The target is the phage gp6-like head-tail connector protein, or possibly one domain of it: MEIEESSLAEKLKAHLHFEEGMDDSLLELYIKNAEKYVKKATGKQAEYLVIMVAGIMFEYRVSEKELGEALEAMTPFFVQEAFVDEETNEQP

The starting binder is a nanobody, with residues numbered sequentially along the chain: QVKLEESGGGLVQAGRSLRLSCAASEHIDSLNAIGWFRQAPGKERESVAVILPGIGMISYADSVKGRFTISRDNAKKTLYLQMNSLKPEDTAVYYCAARRSDPGSRRSWGQGTQVTVSS

Every structure and binding effect described here is computed, and none is measured.

What does I34L+A97S+A98S+R99S do to the starting nanobody? Predicted binding is essentially unchanged, so the start remains the working design. Binder positions 34 in CDR1 and 97 and 98 in CDR3 only graze target Phe83, before and after. Ser99 keeps the hydrogen bond that Arg99 makes to the backbone of target Ala82, rests against Phe83, and removes a positive charge near target Lys44. Elsewhere, binder Ser101 meets target Gly43, while binder Arg107 loses a hydrogen bond to the Phe83 backbone. Gains and losses may simply cancel.

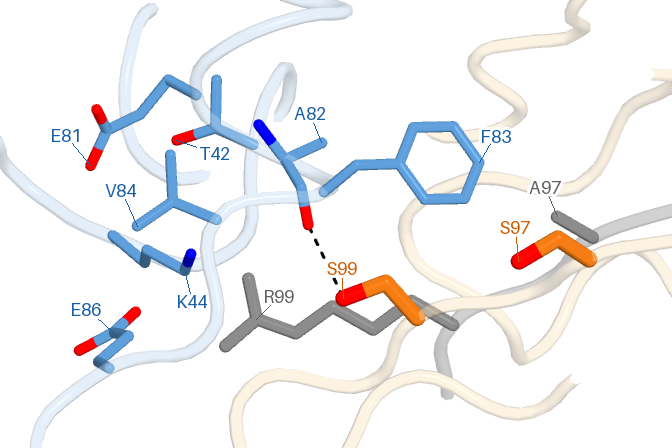
R99S and A97S, with old side chains in gray, new ones in orange, and target residues including Lys44, Ala82 and Phe83 in blue. Here and below, any dashes link polar atoms that lie close in one sampled model; the text follows the consensus of the predictions, so the two can differ.

How does R99D fare on its own? It is predicted to be severely damaging, and the nanobody has no reliable placement on the target. Reversing the charge might seem to suit target Lys44, but Arg99 bonds to the target backbone beside acidic Glu81, Asp85 and Glu86. Since serine is tolerated in the previous design, the added negative charge is a likelier problem than the missing arginine.

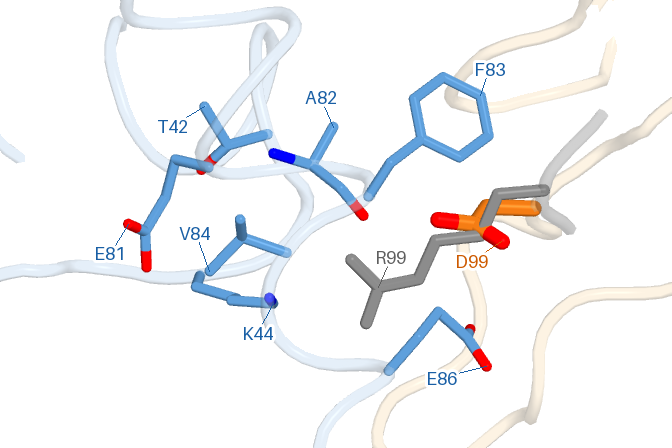
R99D among target Lys44, Glu81, Ala82 and Glu86.

What about G54S+I55F in CDR2? Predicted binding is greatly reduced, and no convincing complex emerges. In the working design, Gly54 brushes target Lys40, and Ile55 nestles among target Tyr37, Lys40, Ala41 and Phe78. A rigid ring may fit that helical patch poorly, or the loop may need glycine's flexibility; this pair cannot distinguish the two.

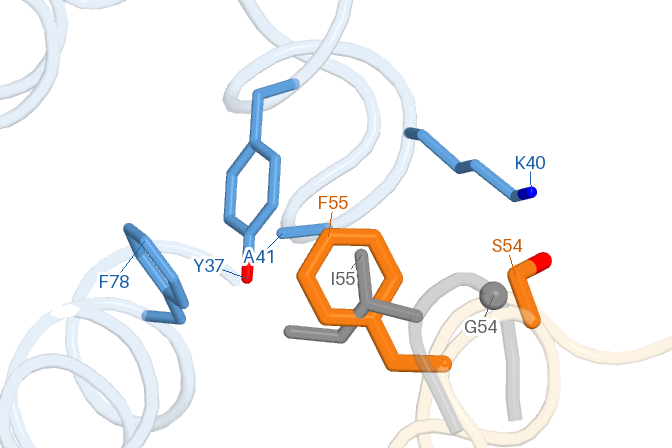
I55F and G54S beside target Tyr37, Lys40, Ala41 and Phe78.

What happens with G54S+S59V+R99D+G104R? The set is predicted to be highly damaging. Binder Gly54, Ser59 and Gly104 make only glancing contacts beforehand, and the new design cannot be placed dependably. R99D is very harmful by itself and could account for the result, so we learn little about its companions.

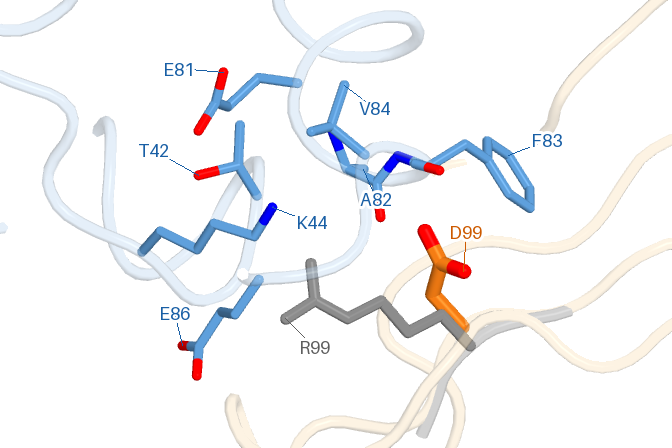
R99D overlaid on the earlier design's pose, near target Lys44, Ala82 and Glu86.

Where does I34V+A97L+R99H+R106L lead? Predicted binding is sharply reduced, with no trustworthy bound structure to inspect. The replacements remove Arg99, which bonds to the target backbone, and Arg106, which lies against target Asp85 and hydrogen-bonds to Thr88. Taking both charges out of CDR3 may weaken its attraction to this acidic loop, although a bulkier residue 97 could also crowd target Phe83.

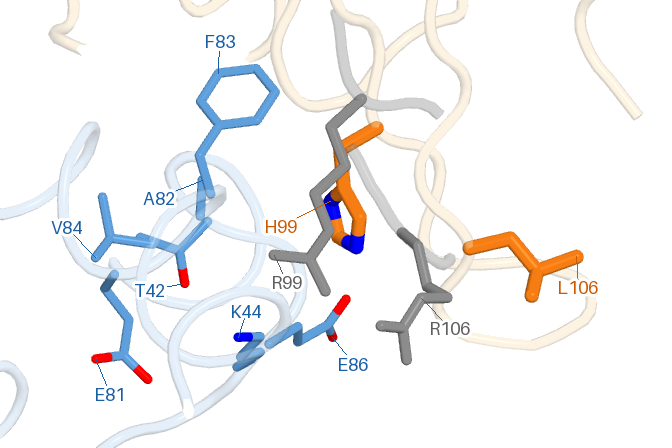
R99H and R106L with target Lys44, Ala82, Phe83 and Glu86.

What is the effect of N32Q in CDR1? Predicted binding is improved, and this becomes the working design. Asn32 simply leans on target Thr42. Gln32 keeps that contact, adds one with Gly43, and hydrogen-bonds to the backbone of target Lys40, Ala41 and Gly43. The extra methylene probably lets its amide reach the end of the target helix, where backbone groups are available for bonding. Binder Arg99 also gains a bond to the Thr42 backbone and closer contact with target Ala82.

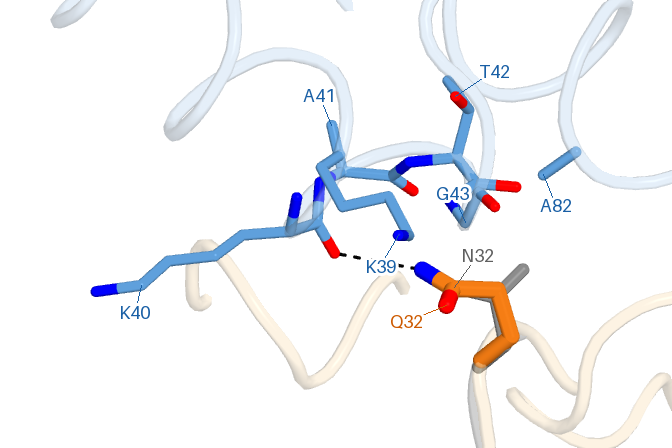
N32Q beside target Lys40, Ala41, Thr42 and Gly43.

With Gln32 in place, what does I34N+A97I+R99E+G104P do? It is predicted to be very damaging, leaving the binding geometry unresolved. Glu99 puts an acid where arginine bonds to the backbone of target Thr42 and Ala82, echoing R99D. Proline could also disturb the backbone hydrogen bond between binder Gly104 and target Glu86, and polar Asn34 could unsettle the nanobody's core. No single cause is isolated.

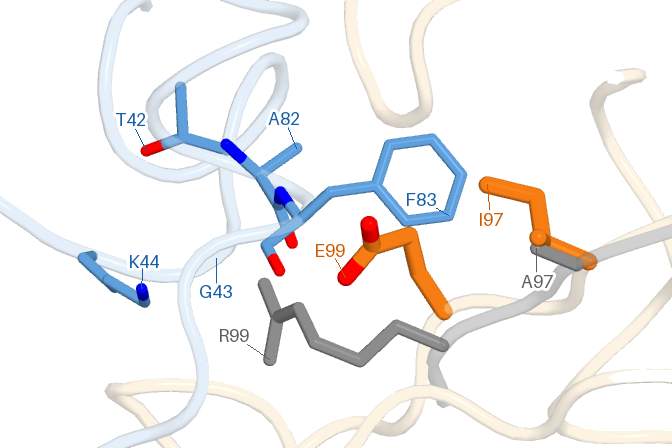
R99E and A97I overlaid on the earlier design's pose, near target Thr42, Ala82 and Phe83.

How does the nanobody respond to Q32F+A33I+L52N+I55F? Predicted binding is far lower, and the design finds no credible pose. Phenylalanine cannot make the side-chain hydrogen bonds of Gln32, and asparagine is a polar substitute for Leu52, which covers hydrophobic target Phe78 and Val79. Binder positions 33 and 55 also grow where they already touch the target. Any of these changes could contribute.

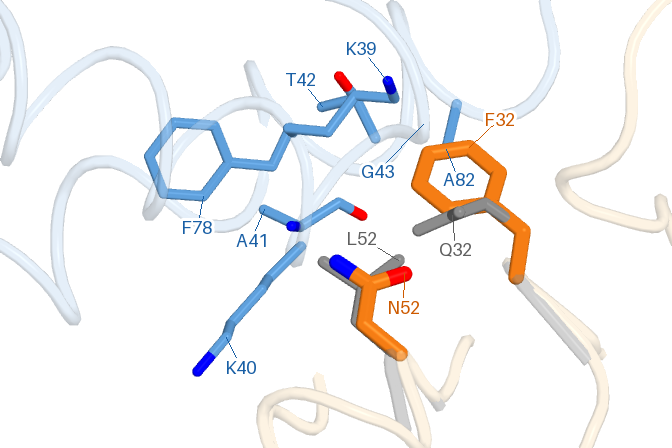
Q32F and L52N overlaid on the earlier design's pose, near target Lys40, Thr42 and Phe78.

What comes of S59E+R107P? The pair is predicted to be advantageous, and both replacements join the working design. In CDR2, Glu59 lies against target Thr75, Pro76 and Val79, which the shorter serine hardly reaches. In CDR3, Pro107 gives up the hydrogen bonds of Arg107 to target Phe83 and Asp85 but sits snugly against both residues. Next door, binder Arg106 gains a salt bridge to target Glu87. Proline may hold the loop in a useful shape, though the benefit cannot be assigned to either replacement alone.

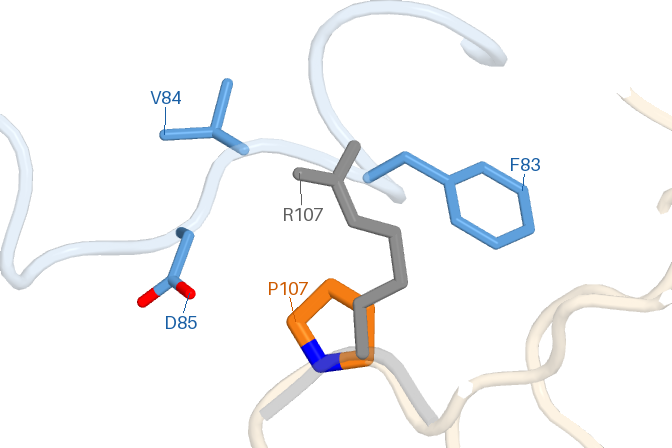
R107P next to target Phe83, Val84 and Asp85.

What difference does A33V make? Predicted binding is reduced, so alanine stays. In CDR1, Ala33 touches target Phe83, and valine reaches Ala82 as well. However, binder Glu59 loses contact with target Val79, and binder Arg99 moves away from target Lys44. The branched side chain may act as a wedge, adding local contact while shifting the rest of the interface.

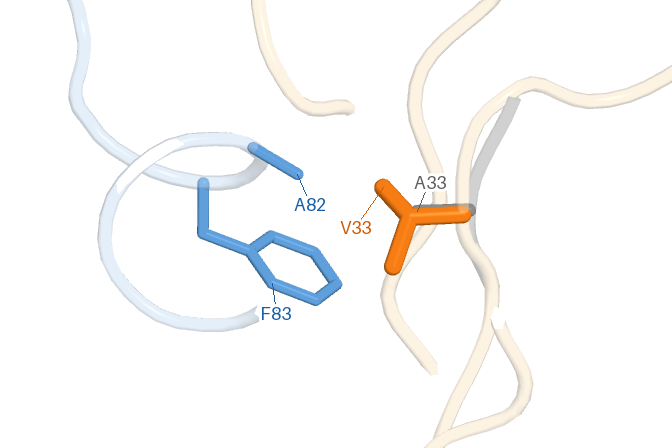
A33V beside target Ala82 and Phe83.

And A33S+R106L? This pair is predicted to be strongly damaging. Ser33 retains alanine's contact with target Phe83. Leu106, however, only skims target Asp85 and Glu86, whereas Arg106 forms salt bridges with Asp85 and Glu87. Binder Gln32 also loses its bond to target Gly43. The missing charge pairing is the likeliest explanation, though a cost from serine cannot be excluded.

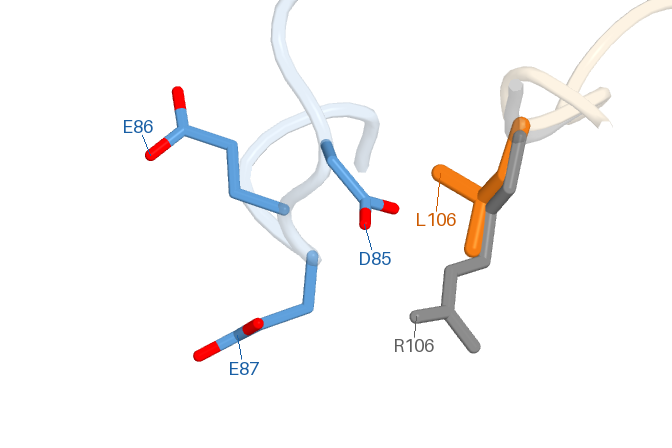
R106L near target Asp85, Glu86 and Glu87.

How does V50H+M57R+R100G+D102G compare? Predicted binding is improved, and all four replacements are carried forward. In CDR2, His50 covers target Val79 and Phe83 as valine does. Arg57 preserves methionine's contact with target Glu72, now with a complementary charge, and adds a hydrogen bond to target Tyr37.

Binder positions 100 and 102 have no lasting target contact before or after, so the glycines may act by letting CDR3 rearrange. Binder Arg99 trades its bond to the backbone of target Thr42 for one to Val84 and gains a salt bridge with Glu86, while framework Trp109 meets target Pro92. The binder also gives up the bond from Gln32 to target Gly43 and the contact from Glu59 to target Val79. The net gain belongs to the set as a whole.

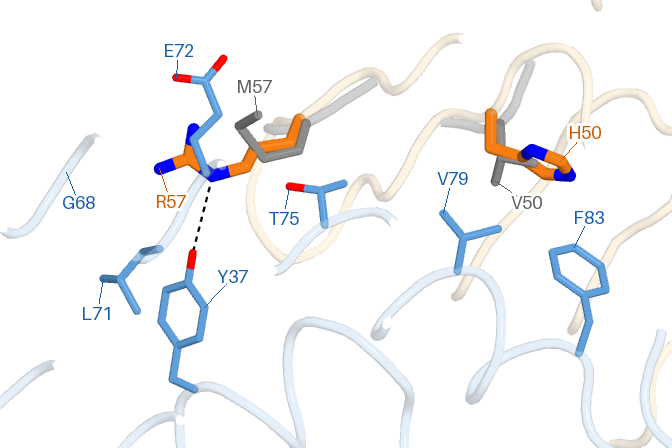
M57R and V50H with target Tyr37, Glu72, Val79 and Phe83.

What follows from G54Y+E59M+R99Q+R106N? Predicted binding is heavily reduced. Tyr54 gains contact with target Lys40, and Met59 lies on target Pro76 and Val79. In CDR3, Gln99 and Asn106 hydrogen-bond to the target backbone, but these neutral amides cannot replace the arginines' salt bridges to Asp85, Glu86 and Glu87. Binder Pro107 also slips off target Val84 and Asp85. A looser hold on the acidic loop probably outweighs the new CDR2 contacts.

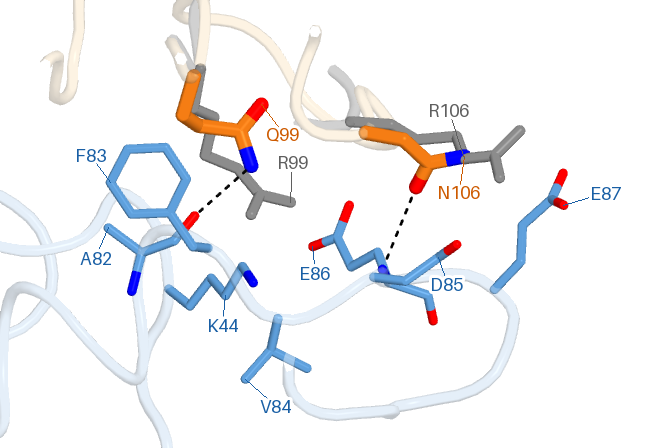
R99Q and R106N with target Ala82, Asp85, Glu86 and Glu87.

How does S105G+R106K play out in CDR3? It is predicted to be severely damaging. Lysine keeps the positive charge, yet loses the salt bridges to target Asp85 and Glu87, making only faint contact with Asp85 and residues farther along the tail. Arginine's broad guanidinium group may bridge these acids in a way that lysine cannot. Binder position 105 has little target contact either way, but glycine there could also loosen the loop.

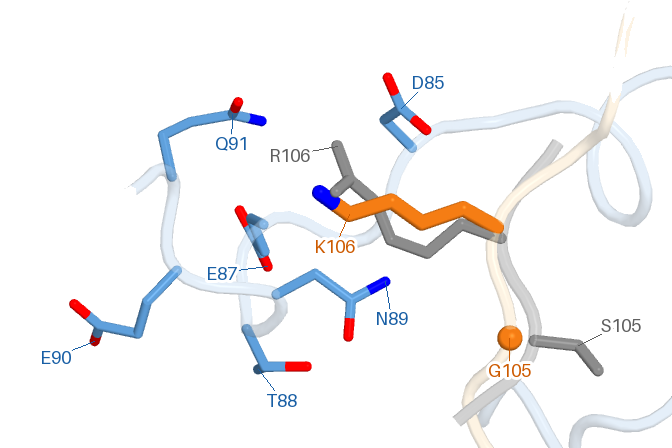
R106K and S105G near target Asp85, Glu87, Asn89 and Glu90.

What does P107E do? Predicted binding is greatly reduced. Pro107 fits against target Phe83, Val84 and Asp85, whereas glutamate keeps only the Phe83 packing and brings a negative charge close to Asp85. The salt bridges from binder Arg99 to target Glu86 and from binder Arg106 to Asp85 disappear. Charge repulsion and the loss of proline's rigidity are both plausible causes.

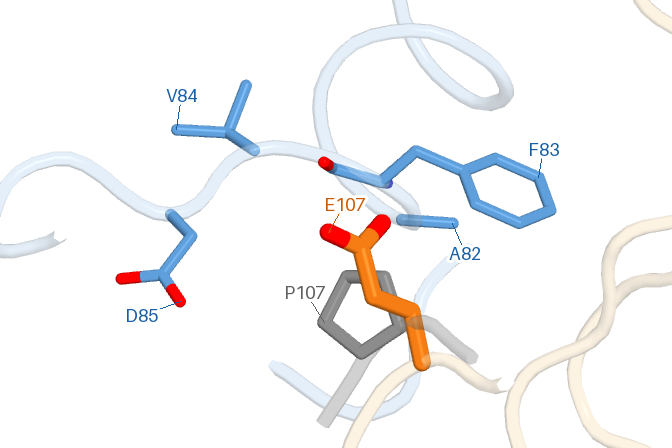
P107E beside target Phe83, Val84 and Asp85.

What about I55F by itself? The replacement is predicted to be damaging, though less so than the earlier pairing with G54S, made in a different background. Phe55 touches the same target residues as isoleucine: Tyr37, Lys40, Ala41 and Phe78. Binder Gln32 and Arg57 gain hydrogen bonds to target Gly43 and Thr75, respectively, but binder Leu52 loses contact with Phe78. The larger ring may be displacing its neighbor from the hydrophobic patch.

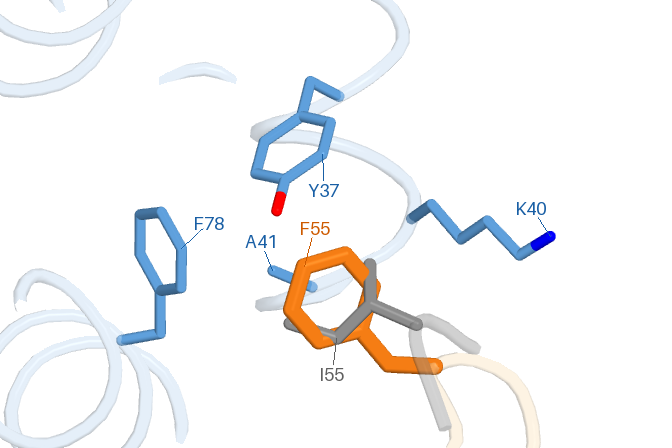
I55F among target Tyr37, Lys40, Ala41 and Phe78.

How does R106F fare? Predicted binding is drastically reduced. Phenylalanine makes no sustained target contact where arginine pairs with target Asp85 and Glu87. Binder Phe37 and Trp109 also lose target Pro92, and binder Arg57 loses its bond to target Tyr37. This single replacement shows that position 106 matters in its own right, probably because its salt bridges help hold the target's tail against the nanobody.

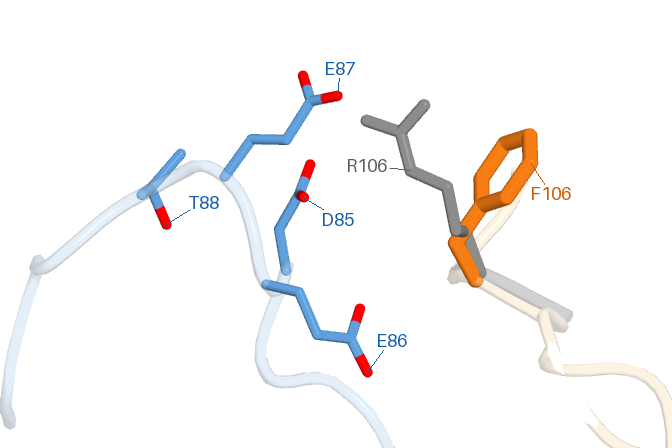
R106F near target Asp85, Glu86, Glu87 and Thr88.

What results from Q32F+I55F+R99I+R106E? The combination is predicted to be highly damaging, and no clear bound arrangement remains. It removes the Gln32 amide that bonds to target Lys40 and Ala41, repeats the unfavorable I55F, and takes away the arginines facing target Asp85, Glu86 and Glu87. Glu106 would be expected to repel those acids, although the individual costs cannot be separated.

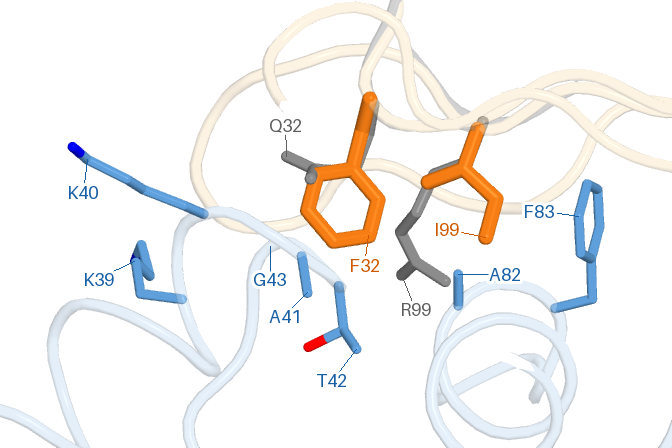
Q32F and R99I overlaid on the earlier design's pose, near target Lys40, Ala41, Ala82 and Phe83.

What happens with Q32A+P107E? Predicted binding is much reduced. Ala32 has no amide to bond to the backbone of target Lys40 and Ala41, and scarcely reaches Thr42 and Gly43. Glu107 again sits near the like charge of target Asp85. Because P107E alone is very damaging, the added cost of alanine is uncertain.

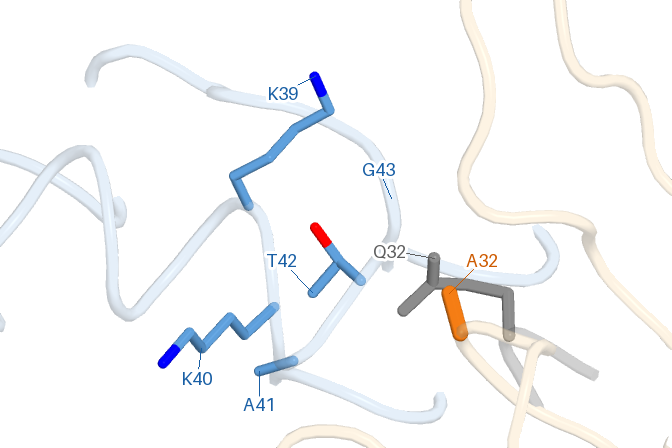
Q32A beside target Lys40, Ala41, Thr42 and Gly43.

The best design overall carries N32Q+V50H+M57R+S59E+R100G+D102G+R107P. Its predicted binding is greatly improved over the start, and its interface is modelled with moderate confidence.

Its sequence is: QVKLEESGGGLVQAGRSLRLSCAASEHIDSLQAIGWFRQAPGKERESVAHILPGIGRIEYADSVKGRFTISRDNAKKTLYLQMNSLKPEDTAVYYCAARGSGPGSRPSWGQGTQVTVSS

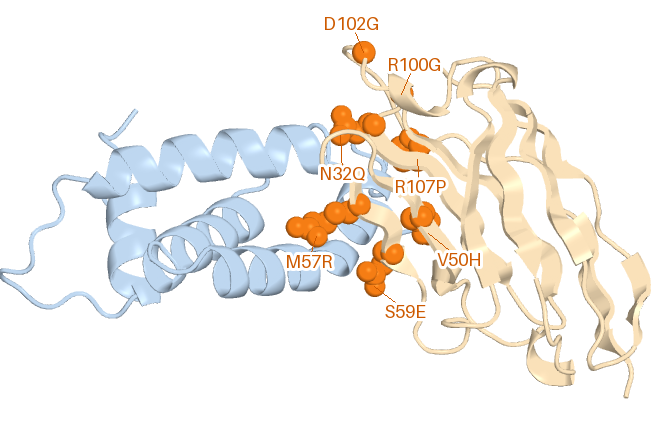
The whole final complex, with the target in pale blue, the binder in pale orange, and side chains that differ from the start as orange spheres.

For this target, the predictions favor a close fit on the helices together with positive charge facing the acidic loop. The clearest preference is for binder Arg106, which pairs with target Asp85 and Glu87; every design that replaces it fares far worse, even the one with lysine. Binder Arg99 reaches target Glu86 and the nearby backbone, though serine is tolerated there in an early combination. Pro107 sits against the start of the same loop. At binder position 32, the favored side chain is glutamine, long enough to hydrogen-bond to the backbone of target Lys40 and Ala41.

Around target Phe78, Val79 and Phe83, the favored binder keeps Ala33 and Ala97 small and Leu52 and Ile55 aliphatic, with the rings of Phe37 and His50 alongside. Long, charged Arg57 and Glu59 extend the interface to target Tyr37, Glu72, Thr75 and Pro76, although they and His50 are supported only as parts of combinations. The predictions argue against acids at binder positions 99, 106 and 107, against losing the amide at 32, and against extra bulk at 33 or 55, even when the larger side chain keeps or adds local contacts.